The target is a response regulator from Albibacillus kandeliae.

Target sequence: MQIQRGTEFGEQLYLMRVLHVDDDEFIGELVRMSLVELGGFEVLQCTDGQSAISAVETFRPQVLLLDFNMPGMTGAEVLSAIREKAEFQDTPALFLTAICSDKLTEELAGLKVSKVITKPVDFIKLPEMVKEACKTRS

Starting minibinder sequence: SEEERRERRRRREERIEQAIATLEQFIELAKIRLEQEEDEEEREEMKESYLKKLFKFAKKFGGDPEAFLDVLALFLELLDQ

Co-folded model of the target and the binder:
């Protein structure tokens, strides 16, 4: 782990706003430990798609971290709804998924997705994956 | 049916295995964070907080004897930090 390099290059690390949507409380805690405690990101966590859509204009995330399989709304439906808003049409999105299935591939067709990460997630590397997604869009 | 019961047990076992793997990653993250903290008093407070979180998440699987042993090993690993 090279956390020392981030610290060595400045305490004014980029405080990126991440909107995380996952109904699994345990995954939520791991994302928080990874992105907030280890990576220095600001993270808003929502446990359902409607909450995420309601919060997006206030929080104004710079990157979306979405679970695909959630009760009610899939992550793809959440992404589509957020991107209907002009401000968020190009916001980078990463998916965390337990299964890379034909359904997931079909639902993500036509959506710009920066990365699909299959669970179990490497939470030690997750901050770097998020940073790379933001750089690719800029 | 017998096949339906066998499939439900298989799915349950898979969920438990995934949860244990996720708890293992929690422990790896906790170790990294504890190693980064140089203040011994703060490190002990963080360790206590991680132990409480481990217990909270492990309770979801408290009825399975094999999962209990795996979780106990994770508690012991964190305590040795």
């Amino acid at each position: 782990m090279q956390i020392q390099r981030g610290t060595e290059f400045g305490e004014q690390l980029y405080l990126m706003r991440v909107l995380h949507v996952d109904d699994d409380e345990f995954i939520g805690e791991l994302v928080r430990m990874s992105l907030v405690e280890l990576g220095g990101f600001e993270v808003l966590q929502c446990t359902d798609g409607q909450s995420a859509i309601s919060a997006v204009e206030t929080f104004r995330p710079q990157v979306l971290l979405l679970d695909f399989n959630m009760p009610g709304m899939t992550g793809a439906e959440v992404l589509s709804a957020i991107r209907e808003k002009a401000e968020f049409q190009d916001t980078p999105a990463l998916f965390l998924t337990a299964i890379c299935s034909d359904k997931l591939t079909e639902e993500l067709a036509g959506l710009k997705v920066s990365k699909v990460i299959t669970k179990p997630v490497d939470f030690i590397k997750l901050p770097e994956m998020v940073k790379e997604a933001c750089k690719t869009r800029s | 049916s017998e096949e339906e019961r066998r499939e439900r047990r298989r799915r349950r076992e898979e969920r438990i295995e995934q949860a244990i793997a996720t708890l293992e990653q929690f422990i790896e993250l906790a170790k990294i964070r504890l190693e980064q903290e140089e203040d011994e008093e703060e490190r002990e407070e963080m360790k206590e907080s991680y132990l409480k979180k481990l217990f909270k998440f492990a309770k979801k699987f408290g009825g399975d004897p094999e999962a209990f042993l795996d979780v106990l090993a994770l508690f012991l690993e964190l305590l040795d930090q």

Every structure described here, and every gain, loss or tie, is computed rather than measured.

## Variant 1: T22I, F26I, Q36M

Per the model, T22I, F26I and Q36M together probably impair recognition of the target. On the binder's first helix, Thr22 rests against target Phe26 and Leu30, and the binder's own Phe26 covers both of these plus Met33. Ile22 only grazes Leu30, and Ile26 keeps Leu30 alone. Met36, like the glutamine it replaces, just brushes target Leu38. Thinner coverage of this hydrophobic patch may explain the loss, though no single swap can be blamed.

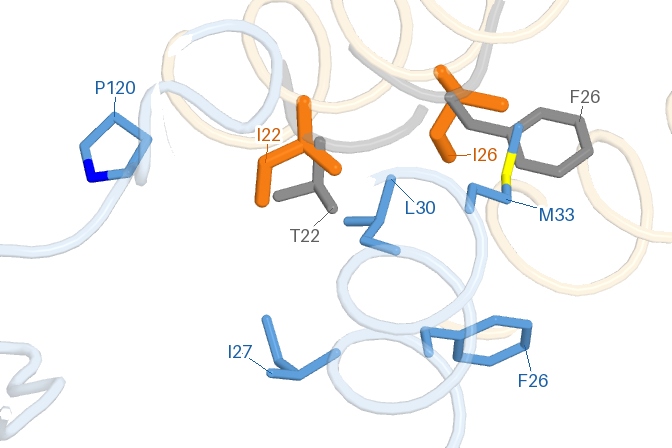
F26I and T22I near target Phe26, Leu30 and Met33, with old side chains gray, new ones orange and target residues blue. Only one of the repeated predictions is pictured each time, with dashes for its possible hydrogen bonds; the text goes by what most predictions agree on, which may be fewer bonds.

## Variant 2: Q25F

Relative to the starting design, Q25F strengthens the predicted association. Gln25, on the first helix, hydrogen-bonds to the backbone of target Val121 and Phe123. Phe25 gives up those bonds but lies along the whole loop stretch of Val121, Asp122, Phe123 and Ile124. Binder Ala21 also gains target Pro120, while binder Ile32 loosens from target Ile124. A broad ring seems to suit this largely nonpolar loop better than an amide does. Q25F is carried forward.

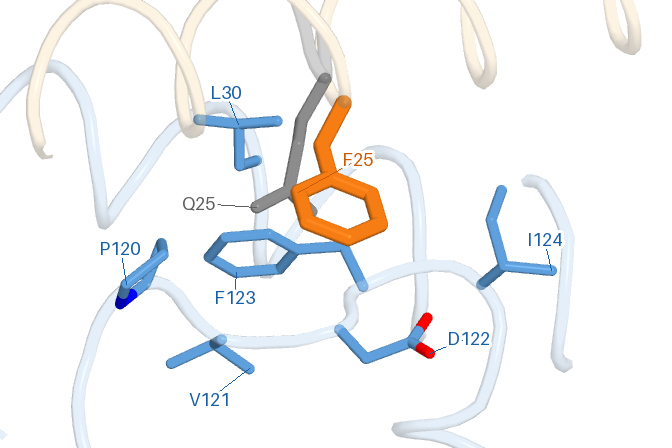
Q25F beside the target loop from Pro120 to Ile124.

## Variant 3: L29T

With L29T, predicted binding appears sharply diminished. Binder Leu29 bridges Met33 and Ser34 on the target's helix and Phe123 and Ile124 on its loop. With threonine, the binder can no longer be placed reliably. A shorter, more polar side chain probably cannot fill that space, and threonine is also less favorable in a helix.

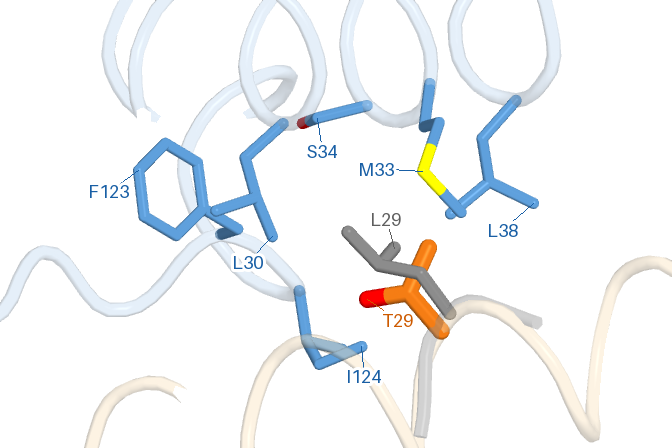
L29T overlaid on the earlier pose, near target Met33, Ser34, Phe123 and Ile124.

## Variant 4: T22Y, Y50M, K53R

For T22Y with Y50M and K53R, the computed result is a large loss against the best design so far. Beforehand, binder Thr22 meets target Phe26, while on the second helix Tyr50 leans on target Met33 and Lys53 forms a salt bridge with target Glu29. The variant has no dependable binding geometry. Arginine preserves the charge, so the bulk at 22 or the missing ring at 50 are likelier suspects.

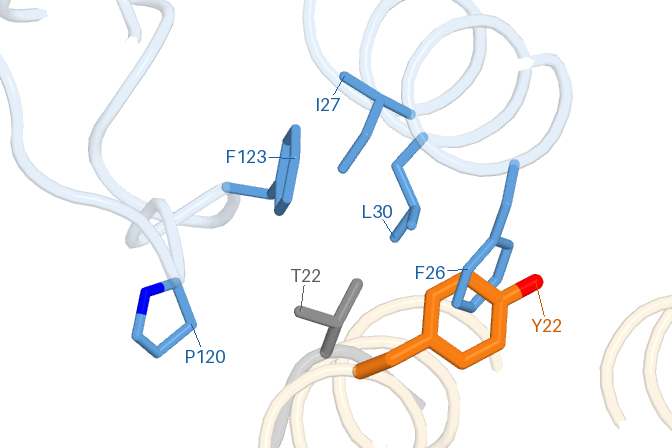
T22Y overlaid on the earlier pose, near target Phe26, Leu30 and Pro120.

## Variant 5: L23H, I32Q

The model suggests that L23H and I32Q severely impair recognition. Binder Leu23 sits against target Phe26, and binder Ile32 lightly contacts target Leu38 and Ile124. Both swaps put polar groups beside nonpolar surface, which may be why the model settles on no clear arrangement. Their separate costs are unknown.

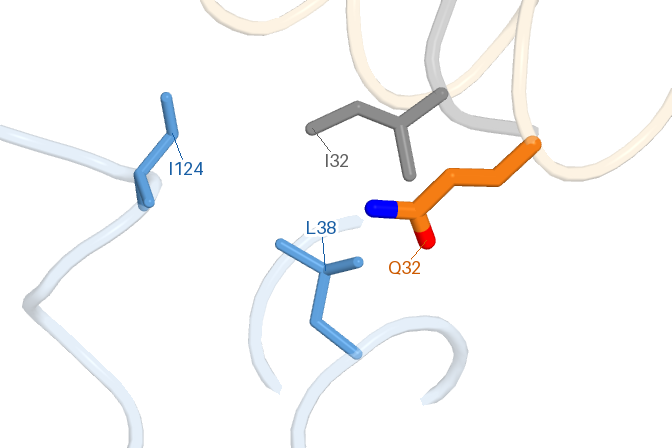
I32Q near target Leu38 and Ile124.

## Variant 6: F26M, L29M, Q36Y

Compared with the best design so far, F26M, L29M and Q36Y greatly weaken the predicted association. Binder Phe26 and Leu29 together span the target from Phe26 to Ile124, whereas binder Gln36 hardly reaches target Leu38. The variant's placement is uncertain. Flexible methionines keep the hydrophobic character, so shape may matter here too, although Tyr36 could also contribute.

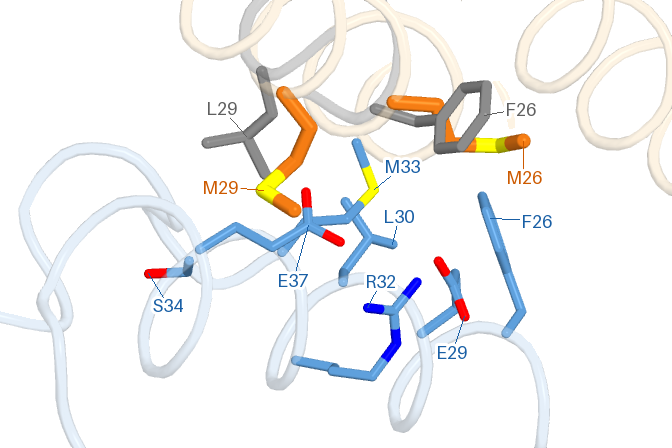
L29M and F26M overlaid on the earlier pose, near target Phe26, Leu30, Met33 and Ser34.

## Variant 7: F26W, R33Y

In the presence of F26W and R33Y, modelled binding appears much diminished. The swaps replace the binder ring that fits against target Phe26, Leu30 and Met33, and the arginine that forms a salt bridge with target Glu37. No trustworthy complex emerges. Tryptophan may be too large for its site, but its effect cannot be separated from that of Tyr33.

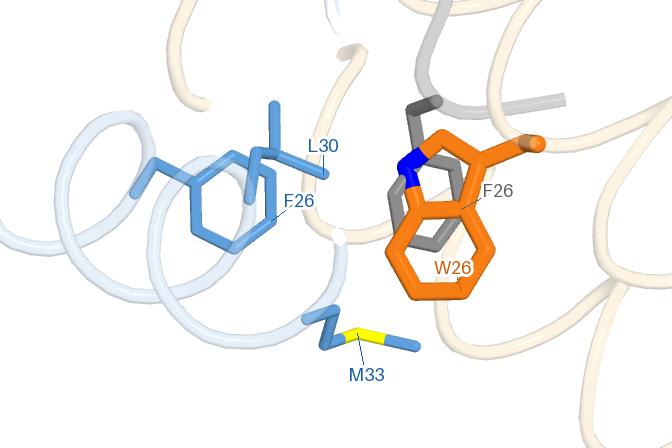
F26W near target Phe26, Leu30 and Met33.

## Variant 8: L23F, F26Y, L29Y

For L23F, F26Y and L29Y, the prediction is a loss relative to the best design so far. The binder shifts: Phe23 loses the contact with target Phe26, and Tyr26 retains only Met33. Tyr29 leaves the target loop for Met33, Glu37 and Leu38, hydrogen-bonding to Glu37. Binder Phe25 slides off Val121 and Asp122 toward the target helix. The larger side chains seem to force a poorer fit that the new hydrogen bond cannot offset.

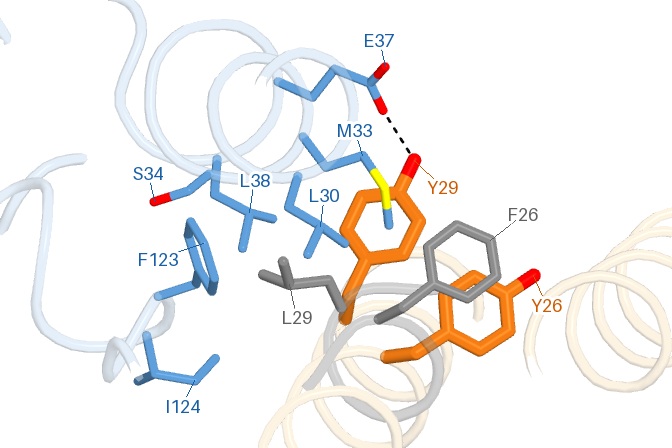
L29Y and F26Y near target Met33, Glu37 and Leu38.

## Variant 9: T22F

According to the model, T22F probably does major harm to recognition. Binder Thr22 tucks against target Phe26, and phenylalanine in its place leaves the binder without a well-defined position. This swap stands alone, so it suggests there is too little room for a ring, however hydrophobic the surroundings. Crowding would also fit the result with Tyr22 in variant 4.

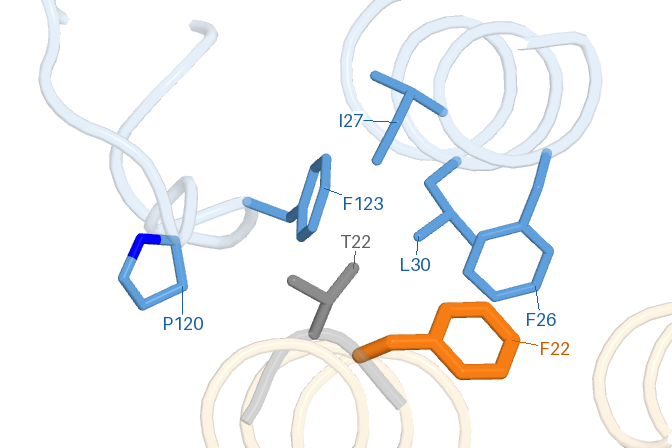
T22F near target Phe26, Leu30 and Pro120.

## Variant 10: F25H, Y50F

Against the best design so far, F25H and Y50F greatly weaken the computed association. Binder Phe25 covers the target loop from Val121 to Ile124, and binder Tyr50 contacts target Met33. Afterward, the model cannot locate the binder with confidence. The smaller, more polar histidine probably covers the loop poorly, though losing the hydroxyl at 50 may matter too.

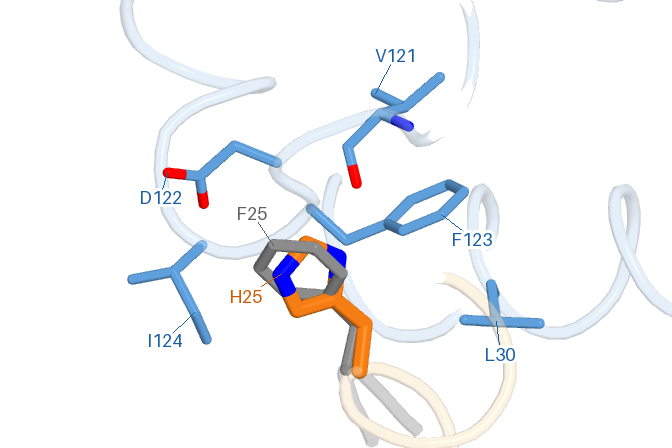
F25H beside target Val121, Asp122, Phe123 and Ile124.

## Variant 11: R11G, F57E

With R11G and F57E, predicted binding appears enhanced. Binder position 11 has no lasting target contact before or after. On the second helix, Phe57 lies against target Glu25, Phe26 and Glu29, while Glu57 keeps only Phe26. The contacts do not explain the gain, since an acid now sits near two target acids, and neither swap is tested alone. Both are carried forward.

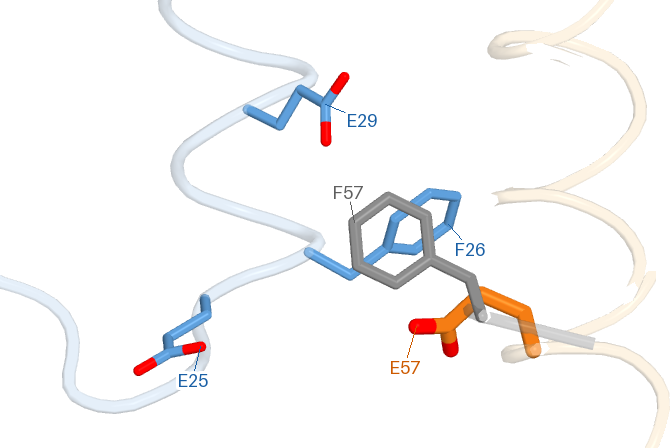
F57E near target Glu25, Phe26 and Glu29.

## Variant 12: T22L, L29V, A30M

The modelled result for T22L, L29V and A30M is a large loss. In the best design so far, binder Thr22 meets target Phe26, Leu29 reaches target Met33, Phe123 and Ile124, and Ala30 skims Met33. The variant finds no convincing fit. Valine may fall short at 29, as threonine seems to, while the larger residues at 22 and 30 may crowd the target helix.

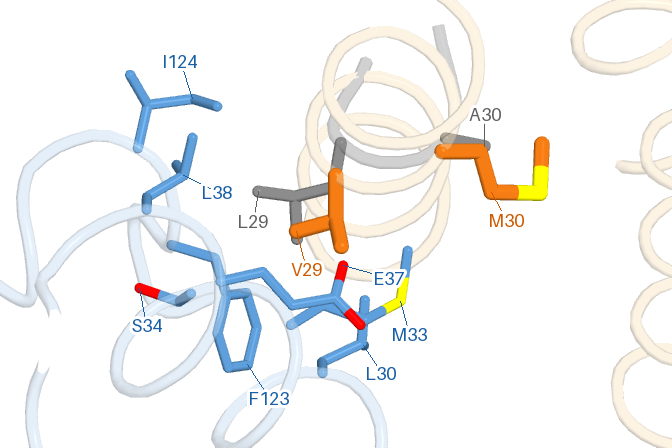
L29V and A30M overlaid on the earlier pose, near target Met33, Phe123 and Ile124.

## Variant 13: F25Y, D80S

Per the model, F25Y and D80S probably leave recognition intact. Binder Tyr25 covers the same target residues as phenylalanine, Val121 through Ile124, which suggests that the six-membered ring matters and a hydroxyl is tolerated. Position 80, on the binder's third helix, makes no consistent target contact either way. Neither swap is kept.

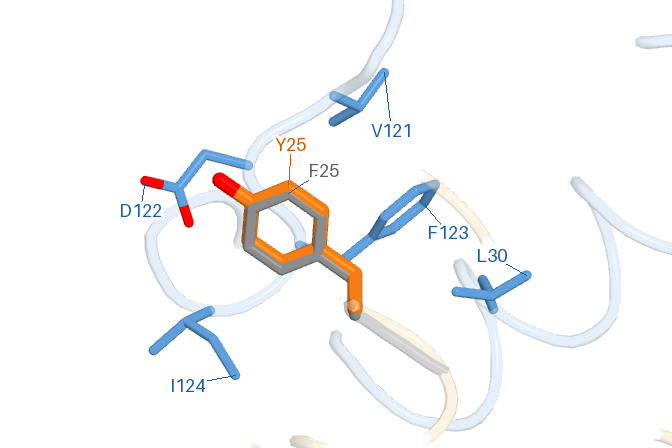
F25Y beside target Val121, Asp122, Phe123 and Ile124.

## Variant 14: T22F, L29W, A30W

Relative to the best design so far, T22F, L29W and A30W drastically weaken the predicted association. Three large rings replace binder residues facing target Phe26, Met33 and the loop, and no reliable complex results. Overcrowding is plausible, but T22F is already very costly alone, so little is learned about the tryptophans.

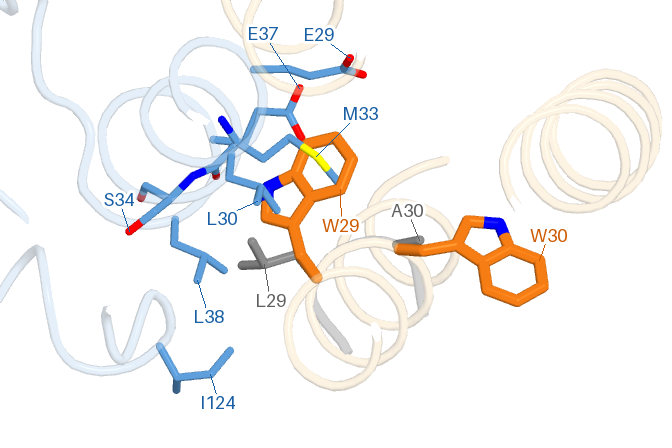
L29W and A30W overlaid on the earlier pose, near target Leu30, Met33 and Ile124.

## Variant 15: T22N

In the presence of T22N, computed binding appears essentially unaffected. Binder Thr22 contacts target Phe26, whereas Asn22 contacts Leu30 instead. This even trade suggests that compactness matters more here than hydrophobicity. Threonine stays for now.

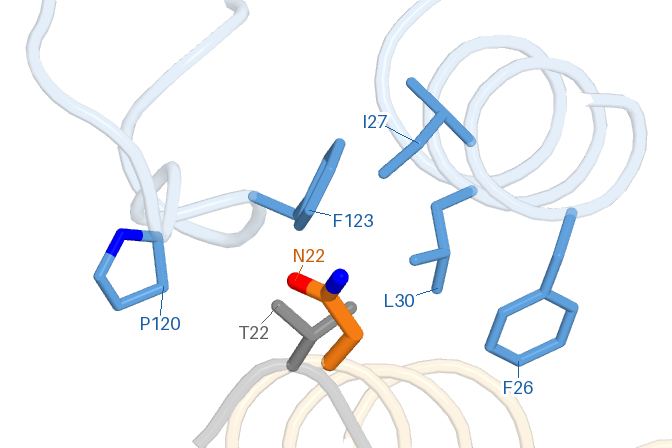
T22N near target Phe26 and Leu30.

## Variant 16: Q18L

For Q18L, the prediction is a steep loss against the best design so far. Gln18, on the binder's first helix, lies against target Lys119 and Pro120. With leucine, the binding geometry becomes uncertain. Leucine cannot offer side-chain hydrogen bonds, so the result may reflect a need for a polar partner at this end of the loop.

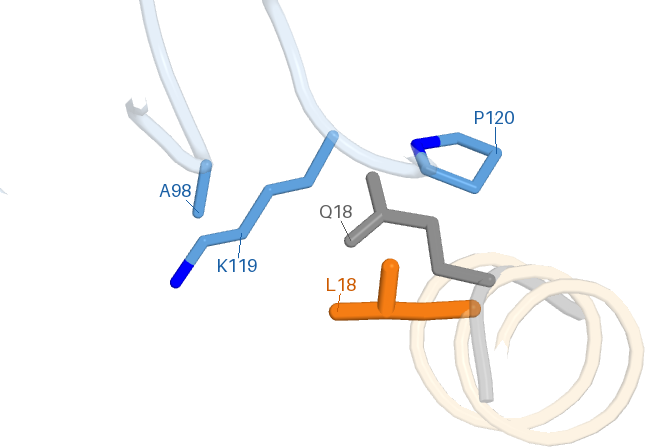
Q18L overlaid on the earlier pose, near target Ala98, Lys119 and Pro120.

## Variant 17: T22N, R33F, F55D

The model indicates that T22N, R33F and F55D probably enhance recognition. Binder Asn22 now meets target Leu30 as well as Phe26. Where Arg33 contacts only target Glu37, Phe33 spreads over Met33, Glu37 and Leu38, and binder Glu28 gains target Ile124. Position 55, on the second helix, has no stable target contact in either form. Since T22N alone is neutral, the added nonpolar coverage by Phe33 is a plausible cause, but it is not isolated. All three swaps are kept.

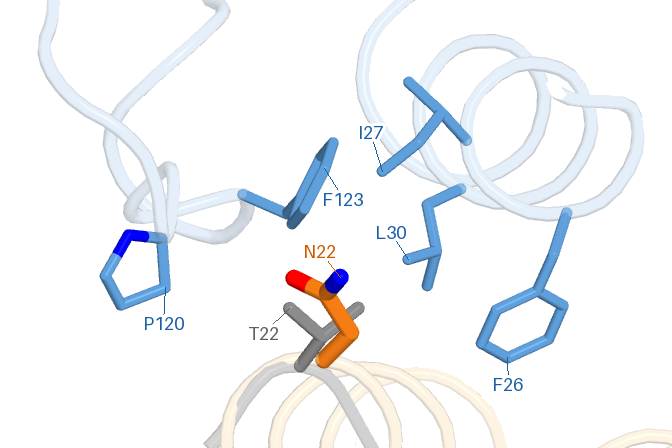
T22N near target Phe26 and Leu30.

## The final design

Variant 17 is the best overall, carrying R11G, T22N, Q25F, R33F, F55D and F57E. It is predicted to bind far better than the starting design, with a confidently modelled interface.

Final sequence: SEEERRERRRGREERIEQAIANLEFFIELAKIFLEQEEDEEEREEMKESYLKKLDKEAKKFGGDPEAFLDVLALFLELLDQ

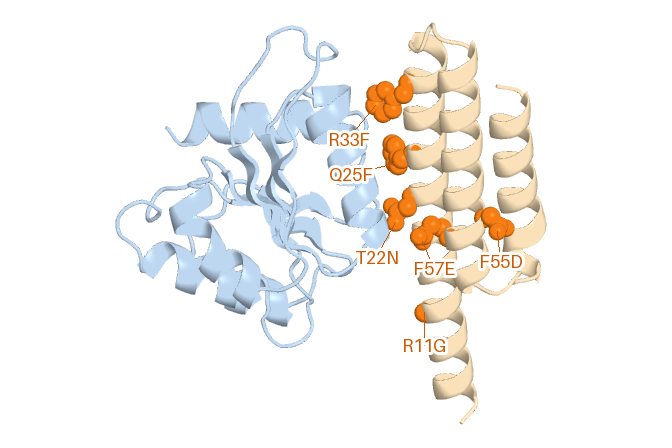
The final complex, with the target pale blue, the binder pale orange and side chains that differ from the start as orange spheres.

## What this target wants

The predictions favor a binder helix that covers both the target's hydrophobic helical face (Phe26, Leu30, Met33, Leu38) and its loop from Lys119 to Ile124. Binder position 25 does best with phenylalanine or tyrosine along the loop, and 29 with leucine between helix and loop. Phenylalanine at 26 and leucine at 23 cover the helical face, though their replacements are tested only in combination. Position 22 suits a compact threonine or asparagine, and 18 favors glutamine, which hydrogen-bonds to the backbone of target Lys119 in the final model.

At the edges, the best design sets Phe33 against target Met33, Glu37 and Leu38, and Tyr50 against Met33. Its Lys53 and Lys56 pair with target Glu29 and Glu25, respectively.

The predictions argue most directly against phenylalanine at 22, threonine at 29 and leucine at 18. Combined swaps also discourage histidine at 23 or 25, resizing 26 or 29, and bulk at 30. Added hydrophobic surface seems to help only where there is room for it.